The target is an HTH arsR-type domain-containing protein.

Target sequence: MISKALSDPNRYQILMLLSKFERGELEELCCNSPEEGLCNCDIVSTLGVIQSRVSYHMKELVDAGLVKEETRGKWKFYSLNRETLREYIRQMNLDYNL

Starting binder sequence: HRRRRIIEKLERVVARTERKTQLFKEGEQDVRRMAREVKRKAEAGEDPEAVAELAEDTAENAEANAHSYQHLMAANARKLAELQEELAQ

Predicted structure:
Amino acid sequence: MISKALSDPNRYQILMLLSKFERGELEELCCNSPEEGLCNCDIVSTLGVIQSRVSYHMKELVDAGLVKEETRGKWKFYSLNRETLREYIRQMNLDYNL
Amino acid sequence: HRRRRIIEKLERVVARTERKTQLFKEGEQDVRRMAREVKRKAEAGEDPEAVAELAEDTAENAEANAHSYQHLMAANARKLAELQEELAQ
């Protein structure tokens, strides 16, 4: 499940975007609520991918447990699920004897 | 020198707005395609539960696309107003 979710370039770019956002490395965002996560509109405009494609990718990432989704009013906000990522890395270390 | 710098920033905001506006217009066209598909499947008597799910997905995408566009326009308007104030100084 996680490996499949990571295999798409757009989903990987979304994860990298979330990582940059959480490090404070993104500029000129539409939404000014950094503690709530990265706003859907910023994902769409930054990736240059239409809304329905973004919605599809976000569903895949949320279903895989890689991304957390929170709805506030009309807006959806996204953040990394770092616990899932840590567990995945731990399992890979065990599997590959790293 | 300062005024030229501010004018260049204004031009960049306008250009960025035009590119992003086109993206959301394309998103609207896709939502309309999704709505036509919902109608086609319903009229063909396809699985009502799947049709209802697609209809809900369509509505959510339409709402998200419209809200994102409105938010972008509001953010750009604020940025333009700030730059115009700087230019007037």

Every structure and binding outcome described here was computed, and none was measured.

Round 1 introduced F24W into the first helix of the binder, and the mutation was predicted to weaken binding. F24 had rested against V44 of the target, whereas the tryptophan variant could not be placed on the target with confidence. The larger indole ring may have been hard to accommodate, although an uncertain structure could not establish this. The starting design remained the reference, the best design so far and the basis for the next mutation.

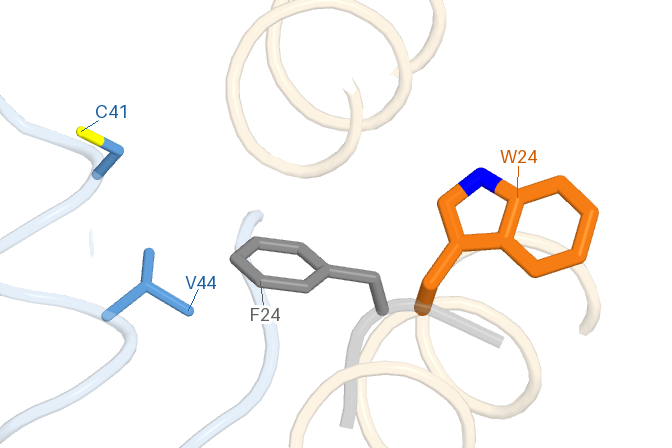
F24W beside target C41 and V44, with the old side chain in gray, the new one in orange and the target's residues in blue. These views use one predicted model apiece and draw its polar contacts as dashes; the description keeps to bonds found in a majority of the models.

Round 2 made K20E in the same helix, and the modelled interaction got stronger. Lysine had simply lain against target S45, but glutamate formed a hydrogen bond with it, plausibly because a carboxylate is a good acceptor for a serine hydroxyl. The binder also shifted: its N65 gained contact with target I50 and hydrogen bonds to target S52, while its L23 and F24 left target V44 and its D30 left target I50. The benefit may therefore have extended beyond the new bond. K20E was carried forward.

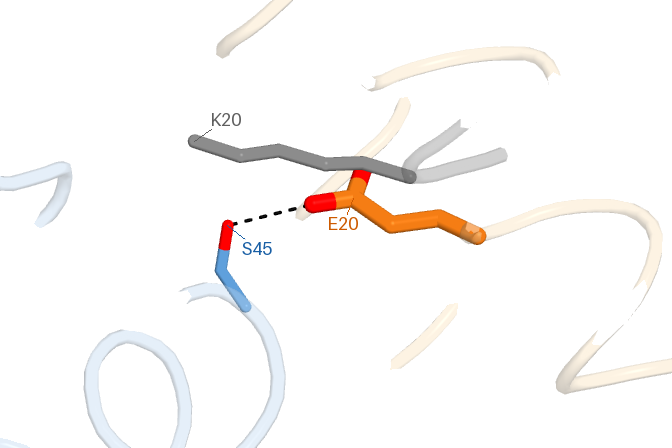
K20E shown with target S45.

In round 3, L72F in the binder's second helix left predicted binding about the same. Leucine had touched target C41 and V44, and phenylalanine reached C30 and S45 as well. Elsewhere, binder D30 and N61 gained hydrogen bonds while N65 lost its bonds to target S52, so gains and losses may have cancelled. The reference kept L72.

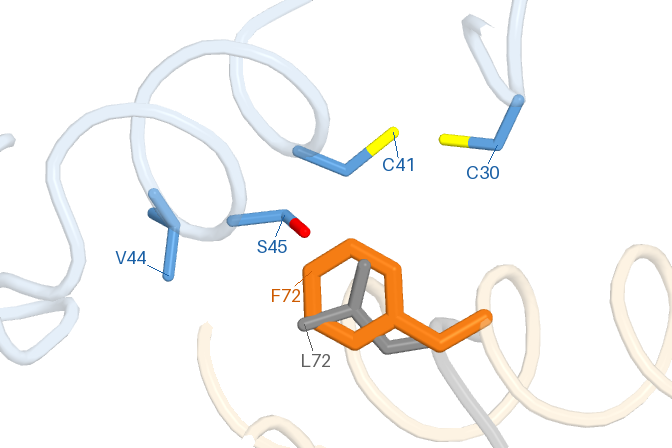
L72F among target C30, C41, V44 and S45.

Round 4 tested N61T, which was predicted to weaken binding greatly. Both asparagine and threonine lay against target S52 from this site in the second helix, so the contacts did not explain the loss. Threonine branches at its beta carbon and holds its polar group closer to the backbone, either of which might have mattered. N61 was retained.

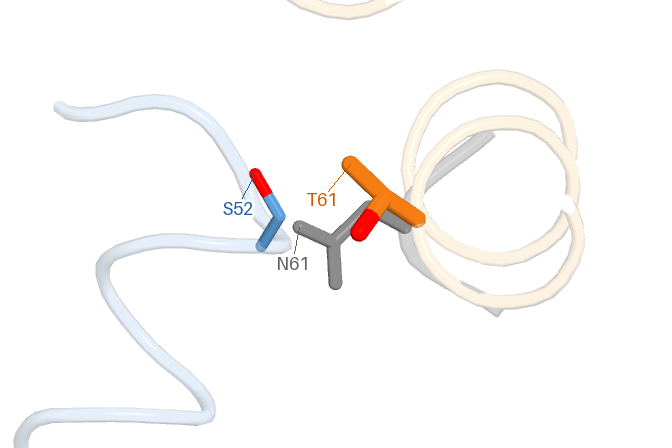
N61T next to target S52.

With S68A in round 5, the modelled interaction became much weaker. This second-helix residue exchanged a contact with target Q51 for one with C41. Binder H71 and L72 gained contact with target C30, but binder L23 lost target V49, and binder N65 lost both target I50 and its hydrogen bond to the backbone of target S52. The serine hydroxyl may have helped seat the helix against a polar part of the surface. The mutation was dropped.

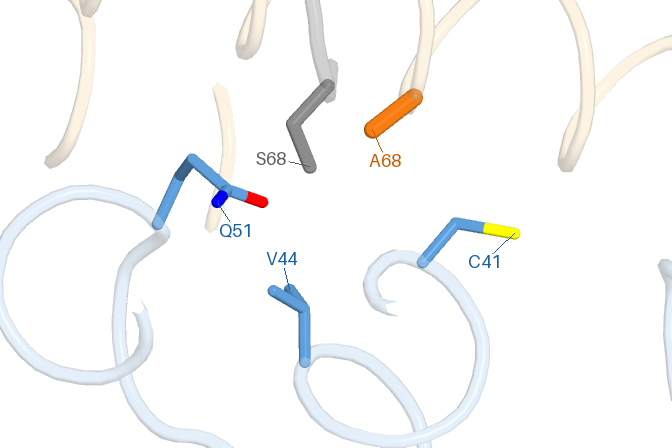
S68A with target C41, V44 and Q51.

Round 6 brought N65K to the second helix and was predicted to weaken binding sharply. Asparagine had touched target I50 and hydrogen-bonded to both the backbone and side chain of target S52. The lysine variant had no reliable bound arrangement, so its contacts were unknown. One possible reading is that a long, positively charged side chain fitted poorly where a compact, neutral one had been. The reference was unchanged.

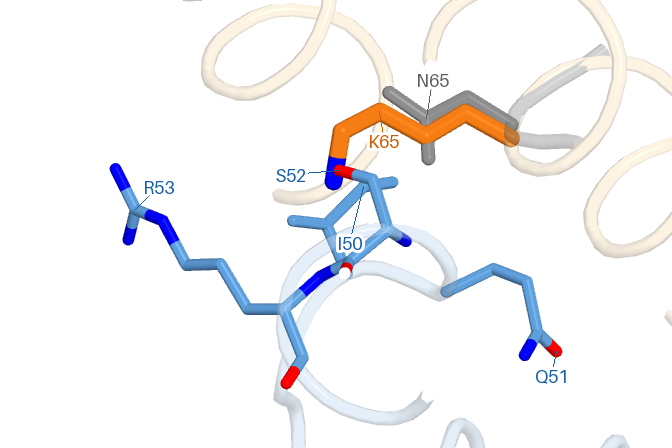
N65K laid onto the earlier design's pose, near target I50, Q51, S52 and R53.

Round 7 tried A75F, farther along the second helix, and the modelled interaction grew stronger. Alanine had only grazed target C30, whereas the phenyl ring lay across the target loop at E28, L29 and C30. Binder E20 also settled against target S45, and binder D30 took over from N65 in touching target I50 and hydrogen-bonding to S52. Either the loop contact or this wider adjustment could have contributed. The design with K20E+A75F became the reference.

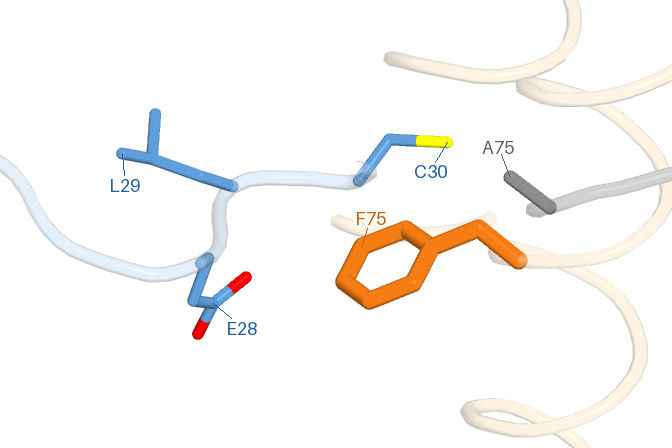
A75F beside target E28, L29 and C30.

In round 8, F75V was predicted to weaken binding. Valine kept the contact with target C30 but did not reach E28 or L29. Binder D30 lost its hold on target I50 and S52, which passed back to binder N65, and binder A64 parted from target Q51. A new salt bridge from binder R12 to target E28 apparently did not compensate. Valine's beta branch, which is unfavorable in helices, may have played a part. F75 stayed.

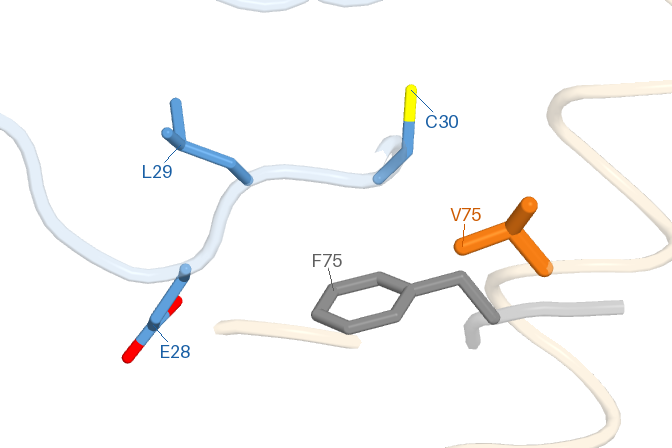
F75V with target E28, L29 and C30.

Round 9 made E20S, and the modelled interaction got weaker. Glutamate had both leaned on target S45 and hydrogen-bonded to it, while serine made no lasting contact with the target. Together with the earlier lysine, this suggested that the position needed both reach and a hydrogen-bond acceptor. The reference kept E20.

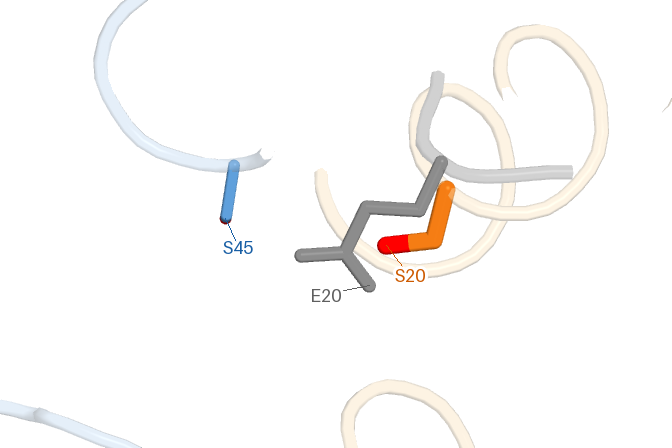
E20S near target S45.

N65T, in round 10, made little difference to predicted binding. In this reference, binder N65 no longer hydrogen-bonded to target S52 and merely touched target Q51, a contact that threonine preserved. A compact, neutral side chain seemed sufficient, although lysine had been tested on a different reference. The mutation was not adopted.

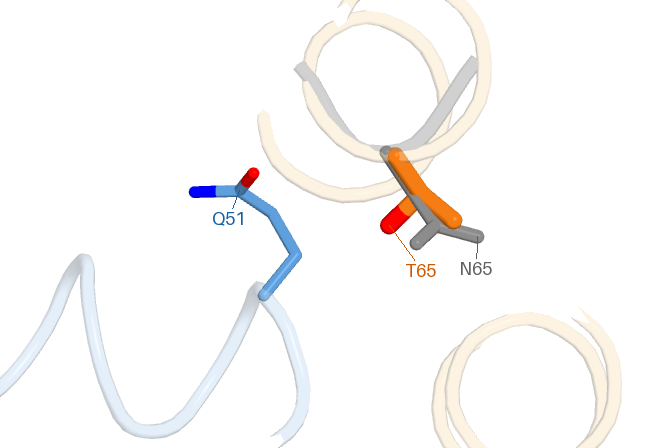
N65T beside target Q51.

Round 11 tested F75G, and the modelled interaction was essentially unchanged. Glycine only brushed target C30, giving up the ring's coverage of target E28 and L29, while binder L23 regained target V44. That recovery may have offset the loss, but the contacts did not fully explain why glycine matched phenylalanine when alanine and valine had not. Side-chain size alone could not account for the series. F75 remained in the reference.

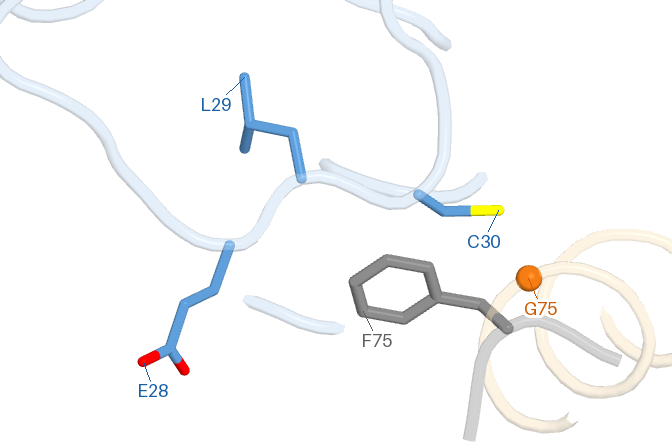
F75G shown with target E28, L29 and C30.

In round 12, R16K in the first helix left predicted binding about level. Arginine had formed a salt bridge with target E28, whereas lysine made only glancing contact with target S45. Binder E20 lost some contact with that serine, and binder K79 picked up the salt bridge to target E28, perhaps standing in for the arginine. R16 was kept.

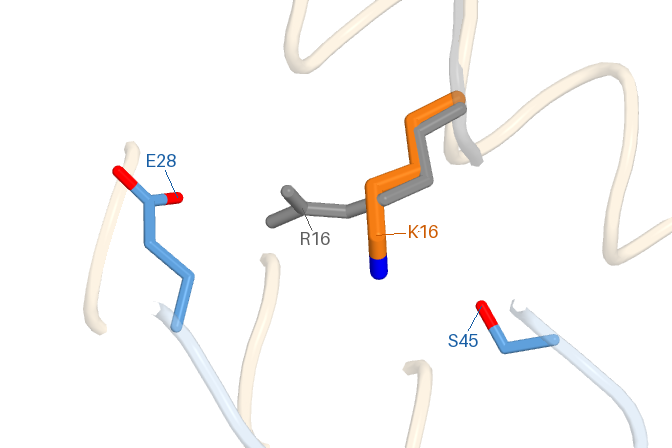
R16K with target E28 and S45.

Round 13 introduced A64L into the second helix and was predicted to strengthen binding. Alanine had touched only target Q51, and leucine extended to K76 on a target strand. Glutamine and lysine have polar tips, but their hydrocarbon stems offer a surface that probably suited leucine. Binder E60 also gained a salt bridge to target K76, and binder L23 and F24 returned to target V44. Binder S68 lost a hydrogen bond to target Q51, and binder L72 left target S45. The reference became K20E+A64L+A75F.

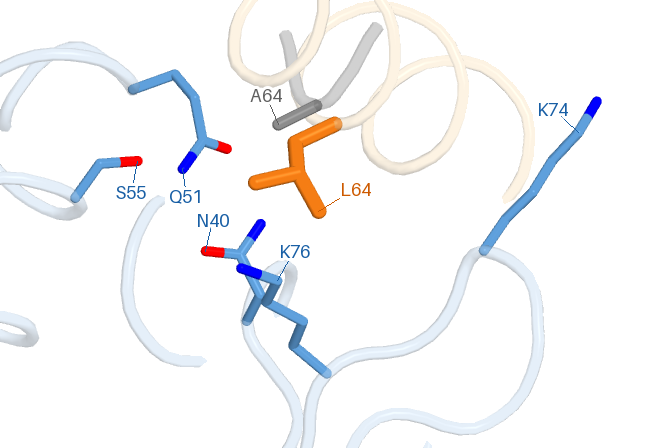
A64L among target N40, Q51, S55, K74 and K76.

With D30Q in round 14, the modelled interaction weakened. From the first helix, aspartate had touched target I50 and hydrogen-bonded to target S52, and glutamine kept only the I50 contact. Binder L23 and F24 lost target V44, although binder S68 and L72 recovered the contacts given up in round 13. The longer, neutral amide seemed a poorer partner for the target serine. D30 was retained.

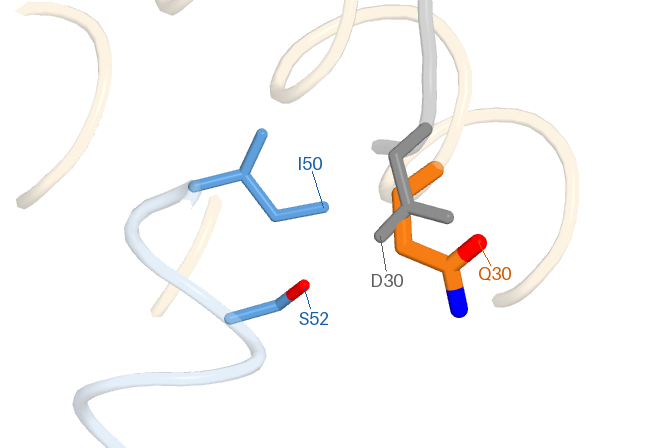
D30Q beside target I50 and S52.

Round 15 tried D30V, which was predicted to weaken binding. Valine still touched target I50, but its side chain could not hydrogen-bond to S52. The surrounding changes resembled those with glutamine, and binder E20 also lost some contact with target S45. Since a polar and a nonpolar replacement both fared worse, the short carboxylate probably mattered. The reference stood.

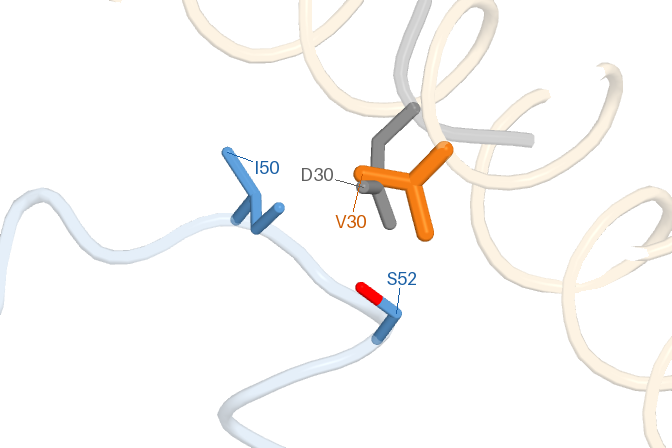
D30V with target I50 and S52.

In round 16, L23P made the modelled interaction weaker. Leucine had spanned target V44, G48, V49 and I50, while proline reached only V44 and G48. Proline also lacks the backbone NH that supports a helix, and distortion of the first helix might explain the more distant changes. Binder E20 lost its hydrogen bond to target S45, and binder L72 and F75 left target C41 and E28, respectively. New contacts from binder F24 and L64 did not appear to make up for this, and L23 stayed.

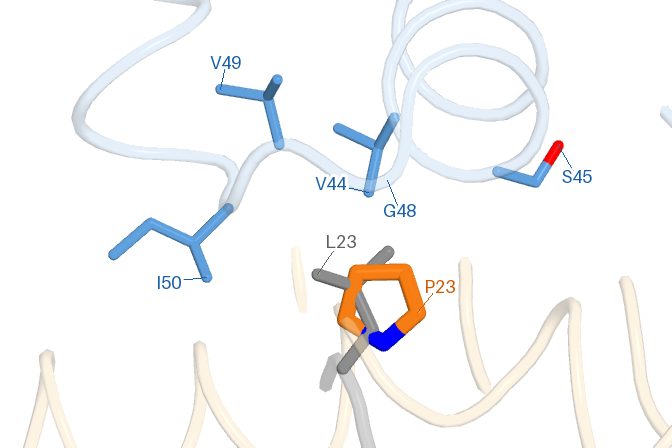
L23P among target V44, S45, G48, V49 and I50.

Round 17 made R16H, with no appreciable change in predicted binding. Histidine traded the salt bridge with target E28 for a hydrogen bond to target S45, which binder L72 now touched too. As with lysine, other contacts seemed able to replace those of arginine. The mutation was not carried forward.

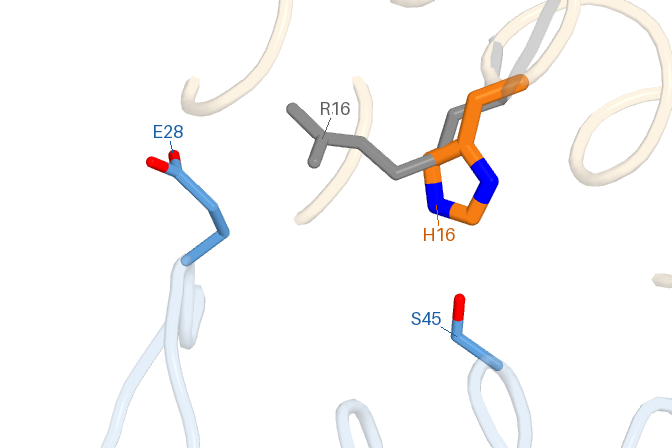
R16H near target E28 and S45.

The best design of the series carried K20E+A64L+A75F. Its interface was modelled with confidence, and it was predicted to bind far more strongly than the starting design.

Final binder sequence: HRRRRIIEKLERVVARTERETQLFKEGEQDVRRMAREVKRKAEAGEDPEAVAELAEDTAENAELNAHSYQHLMAFNARKLAELQEELAQ

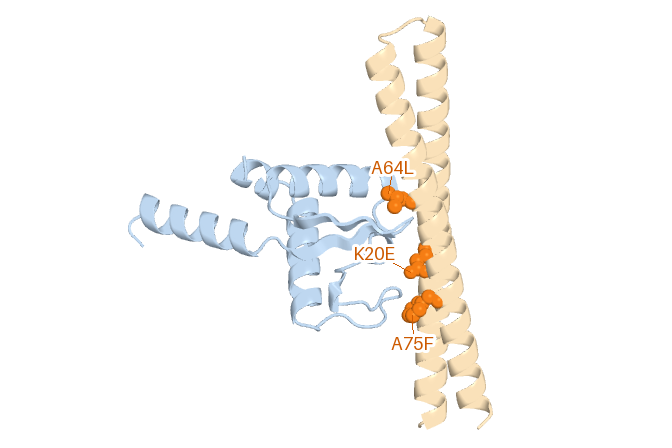
The whole final complex, with the target in pale blue, the binder in pale orange and the side chains that differ from the start as orange spheres.

Against this target, the predictions favored two helices that combined nonpolar contacts with well-placed polar groups. On the binder's first helix, they favored carboxylates at E20 and D30 to accept hydrogen bonds from target S45 and S52, with L23 covering target V44 and the G48 to I50 loop, and F24 also meeting V44. On the second, they favored leucine at 64 against target Q51 and K76, and small polar side chains at N61 and S68, which in the final model hydrogen-bonded to target S55 and N40. Binder F75 suited the target's E28 to C30 loop, although glycine did about as well. Binder E60, H67 and H71 engaged the target's K74 to K76 segment but were never varied, and positions 16 and 72 tolerated the replacements tried.

The predictions disfavored proline at binder position 23, tryptophan at 24, valine or alanine at 75, and loss of either carboxylate at 20 or 30. The largest predicted penalties came from N61T, N65K and S68A, along the face of the second helix that met target Q51 and S52.